# Nanobody contacts on hedgehog prolactin-induced protein

The site on prolactin-induced protein from Erinaceus europaeus posed a problem of mixed chemistry. Its strands and loops placed aromatic rings and small hydrophobic side chains among exposed backbone groups and charges of both signs. A binder had to cover the greasy parts while satisfying the polar ones.

Target sequence: MDMEIQRELENQDEITLKGSLKTELKECMVAKVFLVSSYPMSGPFYYTYTTCLCEDSPKTFYWEFPVVRQVDIALVAKIISEENICTDAISVIPNKGNFTYIRRKLSPQ

The starting binder was a 113-residue nanobody: QVQLQESGGGLVQPGGSLRLSCAASGTTIEDLAIGWYRQAPGKERELVASIWFDDSVYYAESVEGRFTISRDNVKNTLYLQMNSLKPEDTAMYYCRDWISQSWGQGTQVTVSS

Modelled complex:
């Protein structure tokens, strides 16, 4: 899992957060990918992705949201049992590693 | 249904101590992060302390060295030990679970001569 943050140049306190997720398992998994924070954020922050994660098929996710105060955030990936997401492969729930995150501190500007 | 319930607040003299508790149900507080927040009248809520799944902790500069956050994962309960209390610590104290983003009802701490 990896996180890359880009700041907007147009004085709107907006940032673009790029999240990347891959598995080293040879099986597919359904991943729910979302952000959490130490303080309430604006609506775009809370958009949640659901995706099929397979070996050699890394996924990339984007959020754009304002940051108006210092805040701690985490990008979270949770493996779930949801049907019709991995249509081309059998999905599994691993015994371990079904919940992972990466932390960042964000500040205005 | 997630429920967080704070307790242990009260009136205390400067230099005194209090221990706050936050009992949680419907969520597992050890999964990611949970924290204590406070809100003084006319102010925004501010993060006071947080504890993460790996037991790493954060403290606001204004309370570092005086407050200690801890948890009991068996009881699913978060604690805040507050020592050397000052009048500026007077606030409503809340716990918040980061996964559920739920707040408790709050417990009042008043530090006054």
């Amino acid at each position: 899992m990896d996180m890359e943050i880009q700041r907007e140049l147009e004085n709107q306190d907006e940032i673009t957060l790029k999240g990347s997720l891959k598995t080293e398992l040879k099986e597919c998994m359904v991943a729910k990918v979302f952000l959490v924070s130490s303080y309430p954020m604006s609506g775009p922050f809370y958009y949640t992705y659901t995706t099929c994660l397979c070996e050699d098929s890394p996924k990339t996710f984007y959020w754009e949201f304002p940051v108006v105060r210092q805040v701690d955030i985490a990008l979270v990936a949770k493996i779930i049992s949801e049907e019709n997401i991995c249509t081309d492969a059998i999905s599994v729930i691993p015994n371990k590693g079904n919940f992972t995150y990466i932390r960042r501190k964000l500040s205005p500007q | 249904q997630v429920q967080l319930q704070e307790s242990g607040g009260g009136l205390v003299q400067p230099g005194g101590s209090l221990r706050l508790s936050c009992a949680a149900s419907g969520t597992t507080i050890e999964d990611l992060a949970i924290g204590w927040y406070r809100q003084a009248p006319g102010k925004e809520r501010e993060l006071v302390a947080s504890i993460w799944f790996d037991d790493s902790v954060y403290y606001a500069e204004s309370v570092e060295g005086r407050f200690t956050i801890s948890r009991d994962n068996v009881k699913n309960t978060l604690y805040l030990q507050m020592n050397s209390l000052k009048p500026e610590d007077t606030a409503m104290y809340y716990c918040r679970d980061w996964i559920s983003q739920s707040w408790g009802q709050g417990t009042q701490v008043t530090v006054s001569s």

All structures and binding effects here were computed, and none was measured. Residues are numbered sequentially along each chain, without an antibody numbering scheme. Each mutant was made from the current lead, the best design up to that point, and compared with it.

## The CDR3 and CDR1 loops

When Trp98Asn and Gln101Val were applied together to the starting binder, predicted binding went down. In CDR3, Trp98 had rested against the target's Ser37, Ser38 and Asp72, and Gln101 against its helical Tyr46. The mutant could not be placed reliably on the target, so its contacts were unknown and neither swap could be singled out.

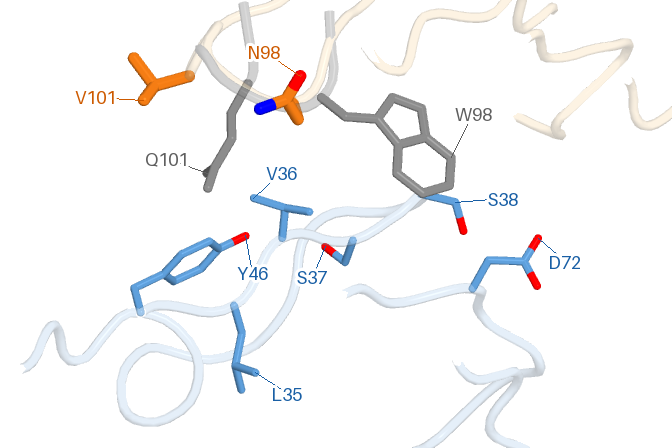
Trp98Asn and Gln101Val, laid onto the earlier pose near target Ser37, Ser38, Tyr46 and Asp72, with old side chains gray, new ones orange and target residues blue. These views use one predicted model apiece and draw its polar contacts as dashes; the text follows the consensus of the predictions, so the two can differ.

The Glu30Ser mutant was predicted to associate about as readily as the starting binder. Neither side chain at this CDR1 position held a steady contact with the target, and the starting binder remained the current lead.

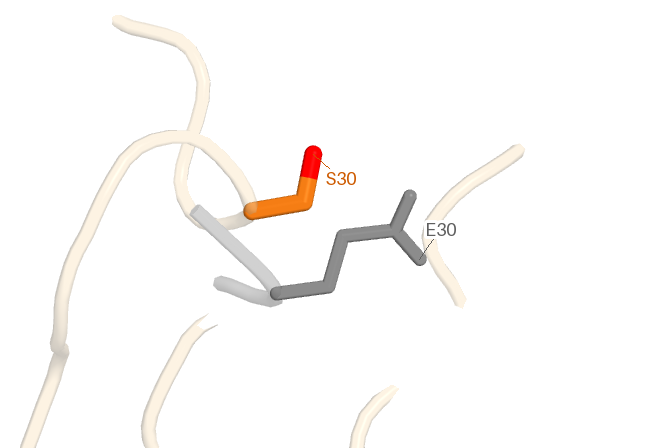
Glu30Ser, with no target residue close enough to be drawn.

## CDR2 and the target's strands

Consider Tyr58Asp, which greatly improved predicted binding. The binder's Tyr58 had made no lasting contact, whereas Asp58 formed a salt bridge with the target's Arg103, plausibly anchoring CDR2 through complementary charge. Binder Phe53 also gained packing on target Val76 and Phe99, and binder Asp54 a hydrogen bond to target Tyr101, although the binder's Leu32, Leu47 and Trp98 each lost some packing. This mutant became the current lead.

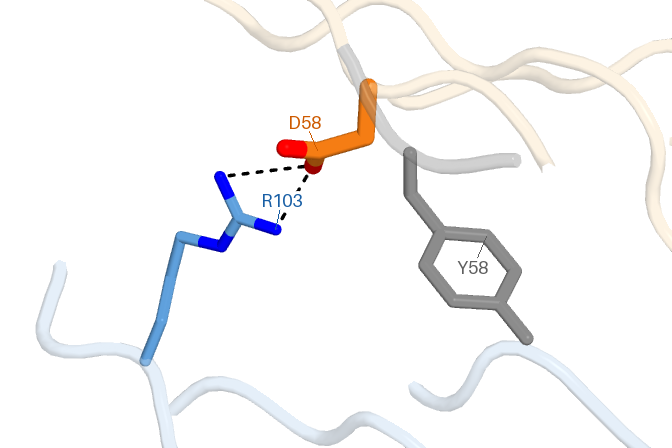
Tyr58Asp beside target Arg103.

According to the model, Phe53Leu likely had little effect on binding. Leucine kept the packing on target Phe99 and Tyr101 but no longer reached Val76. A smaller hydrophobic side chain apparently sufficed, though the swap was not kept.

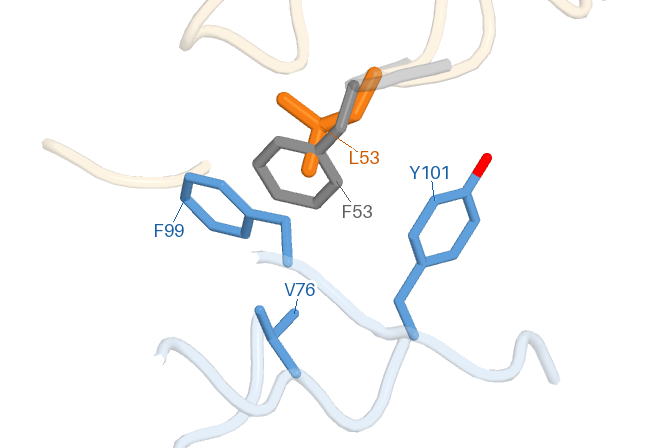
Phe53Leu among target Val76, Phe99 and Tyr101.

With Asp58Ser in the binder, predicted binding fell. Short, neutral serine gave up the salt bridge to target Arg103 and found no steady partner. This suggested that the earlier gain had required more than removing a bulky tyrosine.

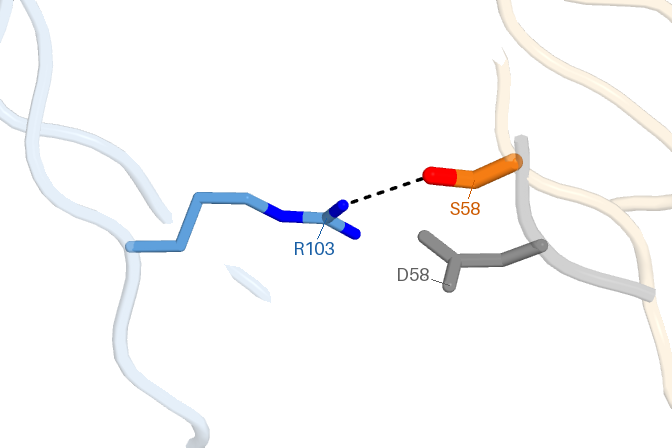
Asp58Ser beside target Arg103.

## CDR3 and CDR1 at the edges of the site

The Gln101Gly mutant was expected to bind about as well as the current lead. The binder's glutamine had packed on and hydrogen-bonded to target Tyr46, and glycine, lacking a side chain, did neither. Those contacts seemed to contribute little, but the lead kept Gln101.

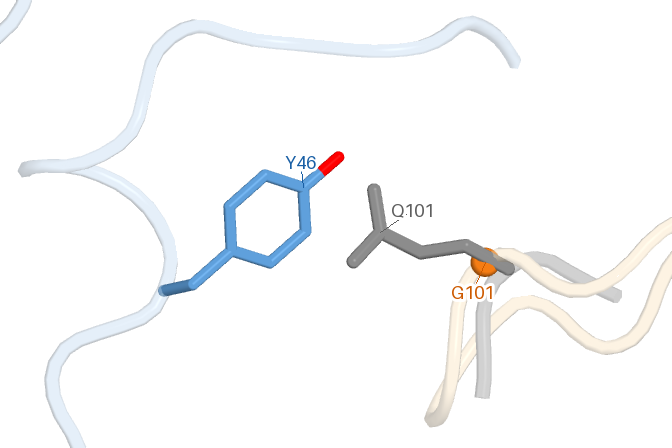
Gln101Gly near target Tyr46.

Glu30Ser, now tested alongside Asp58, left predicted binding essentially alone. Again neither glutamate nor serine engaged the target steadily, and the swap was not adopted.

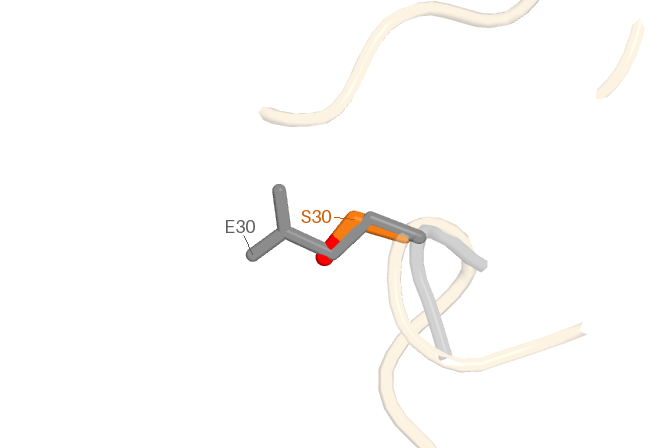
Glu30Ser, with no target residue within drawing distance.

## Around target Tyr101 and Arg103

In the model, Ser56Ile combined with Asp58Glu likely made little difference to binding. The binder's Ser56 had hydrogen-bonded to target Tyr101, while Ile56 only grazed Tyr101 and Arg103. Glu58 preserved the salt bridge to Arg103, though it lay near the like charge of target Asp72. Either acid appeared able to serve, with the caveat that the paired swaps could have offset each other. Neither was kept.

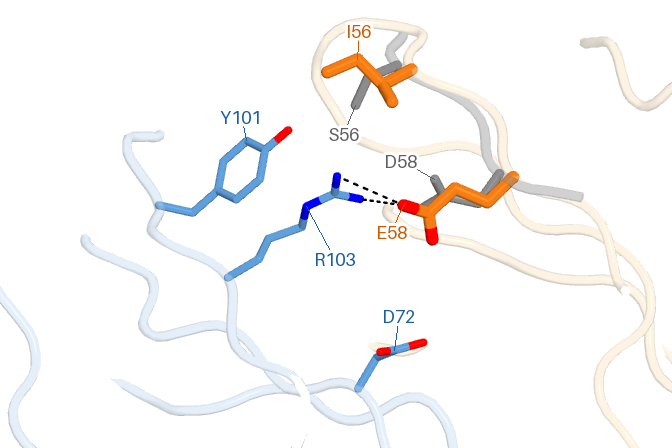
Ser56Ile and Asp58Glu near target Asp72, Tyr101 and Arg103.

When Ser56Val was applied alone, predicted binding stayed flat. Valine lost the hydrogen bond to target Tyr101 and merely brushed that residue and Arg103. The serine hydroxyl therefore looked dispensable, and a branched hydrophobic replacement offered no advantage.

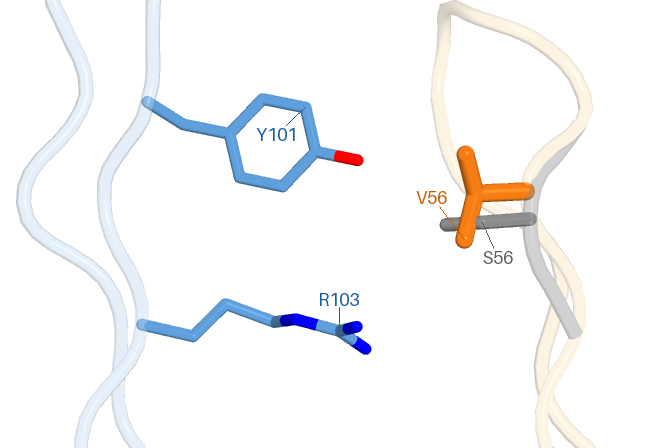
Ser56Val beside target Tyr101 and Arg103.

## The Ser37–Pro40 stretch and its surroundings

The Arg96Lys mutant was predicted to associate less readily than the current lead. The binder's Arg96 had hydrogen-bonded to the backbone of target Ser37 and Ser38 and packed on Tyr39, but lysine made only glancing contact with Tyr39 and Pro40. Since the charge was unchanged, the loss probably reflected the reach and hydrogen-bonding geometry of arginine's flat guanidinium group.

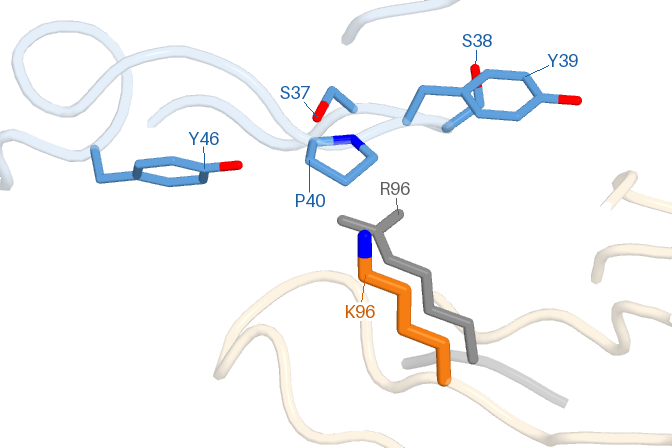
Arg96Lys near target Ser37, Ser38, Tyr39 and Pro40.

Take Gln101Tyr, which worsened predicted binding. The new ring still packed on target Tyr46 but lost the hydrogen bond, while binder Arg45 gained a backbone hydrogen bond to target Tyr39. Glycine had shed the bond to Tyr46 without penalty, so awkward accommodation of the ring was the likelier explanation.

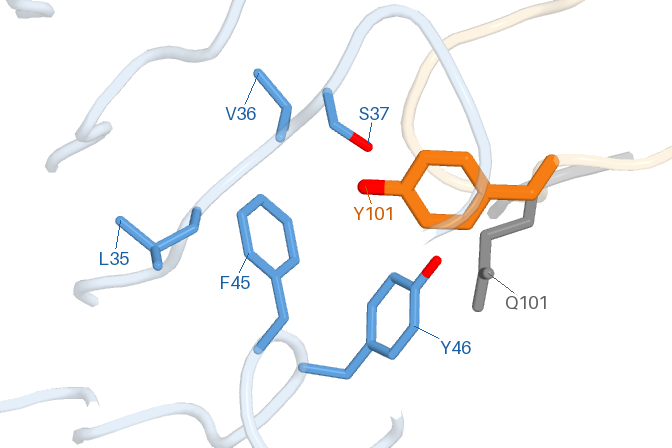
Gln101Tyr near target Phe45 and Tyr46.

## The Arg103 patch and the CDR3 face

By the model's account, Asp58Gln likely diminished binding. The neutral amide scarcely reached target Arg103. Binder Leu32 gained packing on target Val36, but the binder's Phe53, Asp54 and Ile99 lost theirs on target Val76, Tyr101 and Phe34, respectively. Glutamine is about the size of glutamate, which pointed to charge as the missing property.

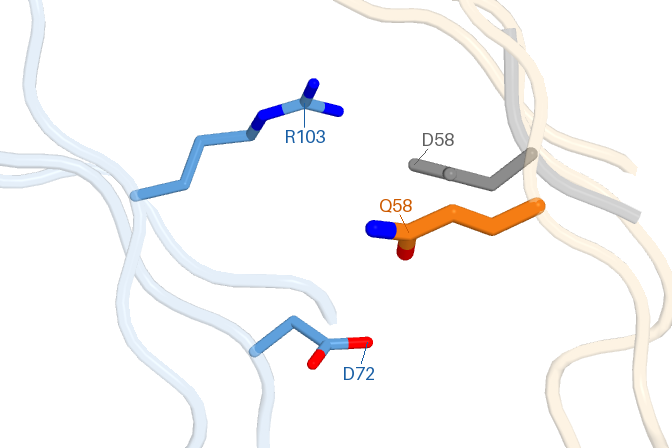
Asp58Gln near target Asp72 and Arg103.

Once Arg96Tyr and Trp98Ser were applied together, predicted binding dropped. Binder Tyr96 lay against target Pro40 and lacked arginine's backbone hydrogen bonds. Trp98 had covered target Val36, Ser37 and Ser38, whereas Ser98 packed only on Val36 and hydrogen-bonded to the Ser37 backbone. The cost could not be divided between the swaps.

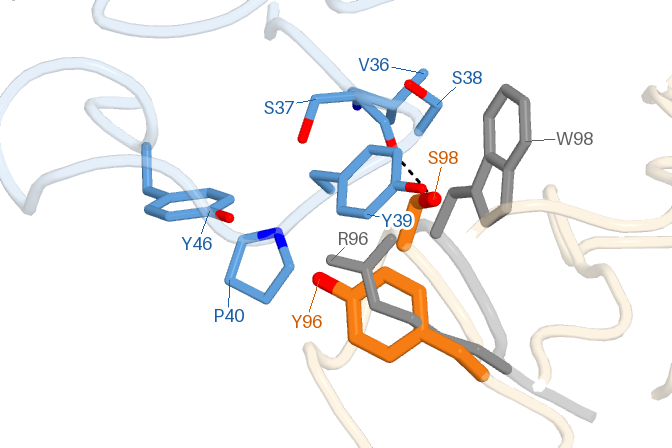
Arg96Tyr and Trp98Ser along target Val36 to Pro40.

The mutant carrying only Trp98Ser was also predicted to bind less readily than the current lead. Serine hydrogen-bonded to the target's Ser37 backbone but lost the indole's packing across Val36 to Ser38. Binder Trp52 shifted from target Tyr101 toward Ser38, Asp72 and Ile73, and binder Leu47 and Ser56 lost hydrogen bonds. The broad ring seemed to provide both coverage and support for the pose, which a small polar group could not replace.

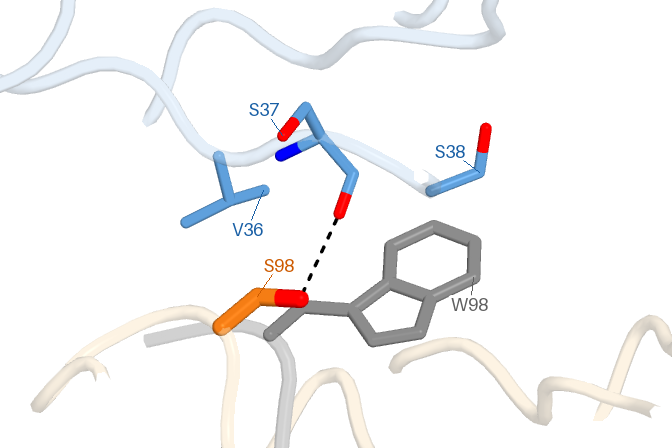
Trp98Ser beside target Val36, Ser37 and Ser38.

Consider Asp58Gln with Gln101Tyr, a pairing that lowered predicted binding. Binder Gln58 had a hydrogen bond to target Arg103 in place of the salt bridge, and the new tyrosine packed on target Pro40 instead of Tyr46. Binder Asp31 gained a salt bridge to target Lys78, apparently too little to rescue swaps that had each been unfavorable alone.

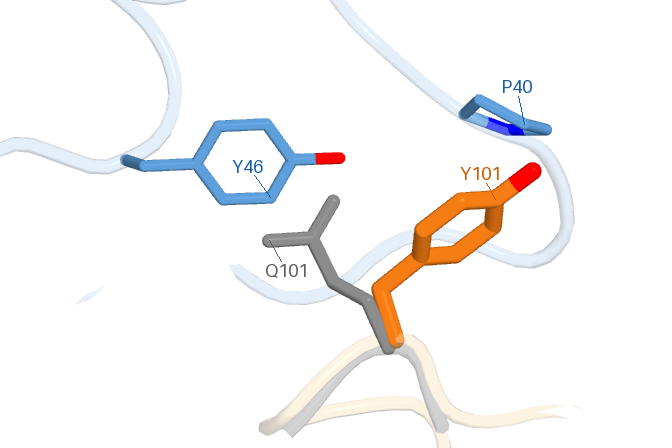
The Gln101Tyr swap of this mutant, near target Pro40 and Tyr46.

## CDR1 and the rest of the binding face

From what the model showed, Thr28Ile with Asp31Leu likely enhanced binding. Neither new side chain touched the target steadily, although binder Asp31 had packed on target Phe99. Elsewhere, binder Glu30 gained a salt bridge to target Lys78, binder Leu47 regained packing on target Tyr39, and binder Ser56 moved its hydrogen bond from target Tyr101 to Arg103. The benefit may have been indirect, and neither swap could be credited alone. Both were carried into the new current lead.

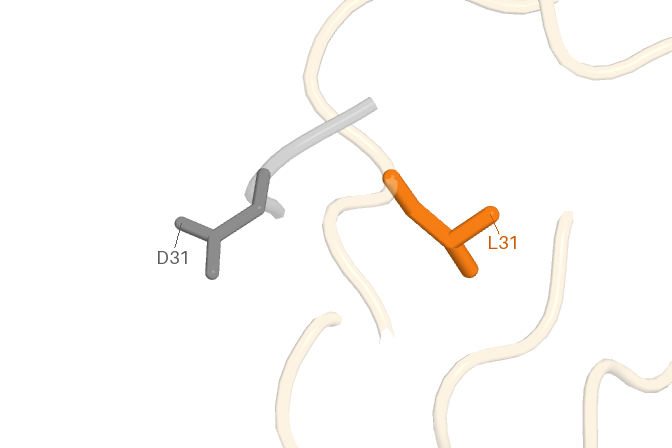
Asp31Leu, with the old binder laid onto the new pose and no target residue close enough to be drawn.

When Asp58Ser was applied to this lead, predicted binding went down. Serine again had no steady contact with target Arg103, and the bridge from binder Glu30 to target Lys78 also disappeared. The preference for an acid at position 58 appeared to have survived the CDR1 changes.

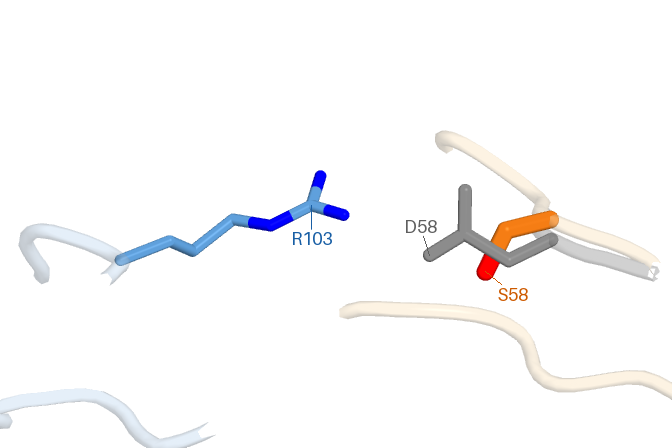
Asp58Ser in the altered CDR1 background, beside target Arg103.

The Glu30Ser mutant of this lead was predicted to associate more readily, and it became the current lead. Serine gave up the salt bridge to target Lys78 and made no steady contact of its own, so the contacts did not explain the gain. Having been neutral twice before, the swap may have depended on its new CDR1 neighbors.

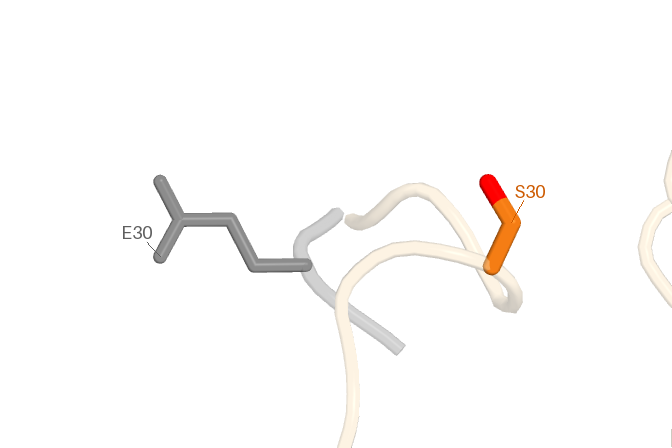
Glu30Ser, with the old binder laid onto the new pose and no target residue near enough to show.

Take Gln101His, which weakened predicted binding and was not kept. Histidine packed on target Tyr46 as glutamine had, and binder Trp52 gained contact with target Ile73. These contacts revealed no clear cause, though the result echoed the poor showing of tyrosine's ring at this position.

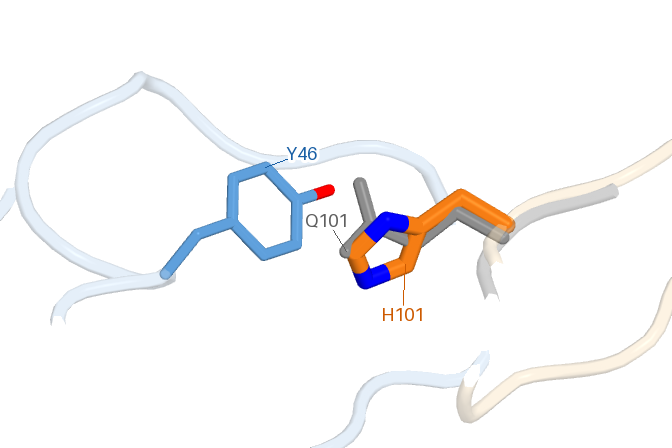
Gln101His beside target Tyr46.

## What the target wanted from a binder

The best design carried Thr28Ile, Glu30Ser, Asp31Leu and Tyr58Asp. It had a confidently modelled interface and was predicted to bind far better than the starting nanobody.

Its sequence was: QVQLQESGGGLVQPGGSLRLSCAASGTIISLLAIGWYRQAPGKERELVASIWFDDSVDYAESVEGRFTISRDNVKNTLYLQMNSLKPEDTAMYYCRDWISQSWGQGTQVTVSS

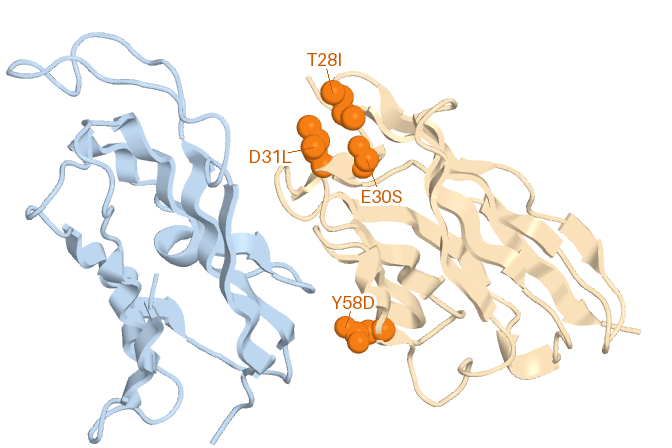
The whole final complex, with the target pale blue, the binder pale orange and the side chains that differ from the start as orange spheres.

The predictions favored an acid at binder position 58 facing target Arg103, even with target Asp72 nearby. They also favored Arg96 for hydrogen bonding to the target backbone around Ser37, and Trp98 for broad packing across target Val36 to Ser38. A hydrophobic side chain at binder position 53, phenylalanine or leucine, suited target Phe99 and Tyr101. The binder's framework Tyr37 and Leu47 held the target's Ser38–Tyr39 loop, and binder Trp52 and Asp54 met the strands, but these were never varied.

Binder position 56 tolerated small or branched side chains, and position 101 tolerated glycine. In CDR1, the model preferred Ile28, Ser30 and Leu31 together, although none touched the target steadily. The swaps it disfavored were neutral residues at 58, lysine at 96, serine at 98, and tyrosine or histidine at 101.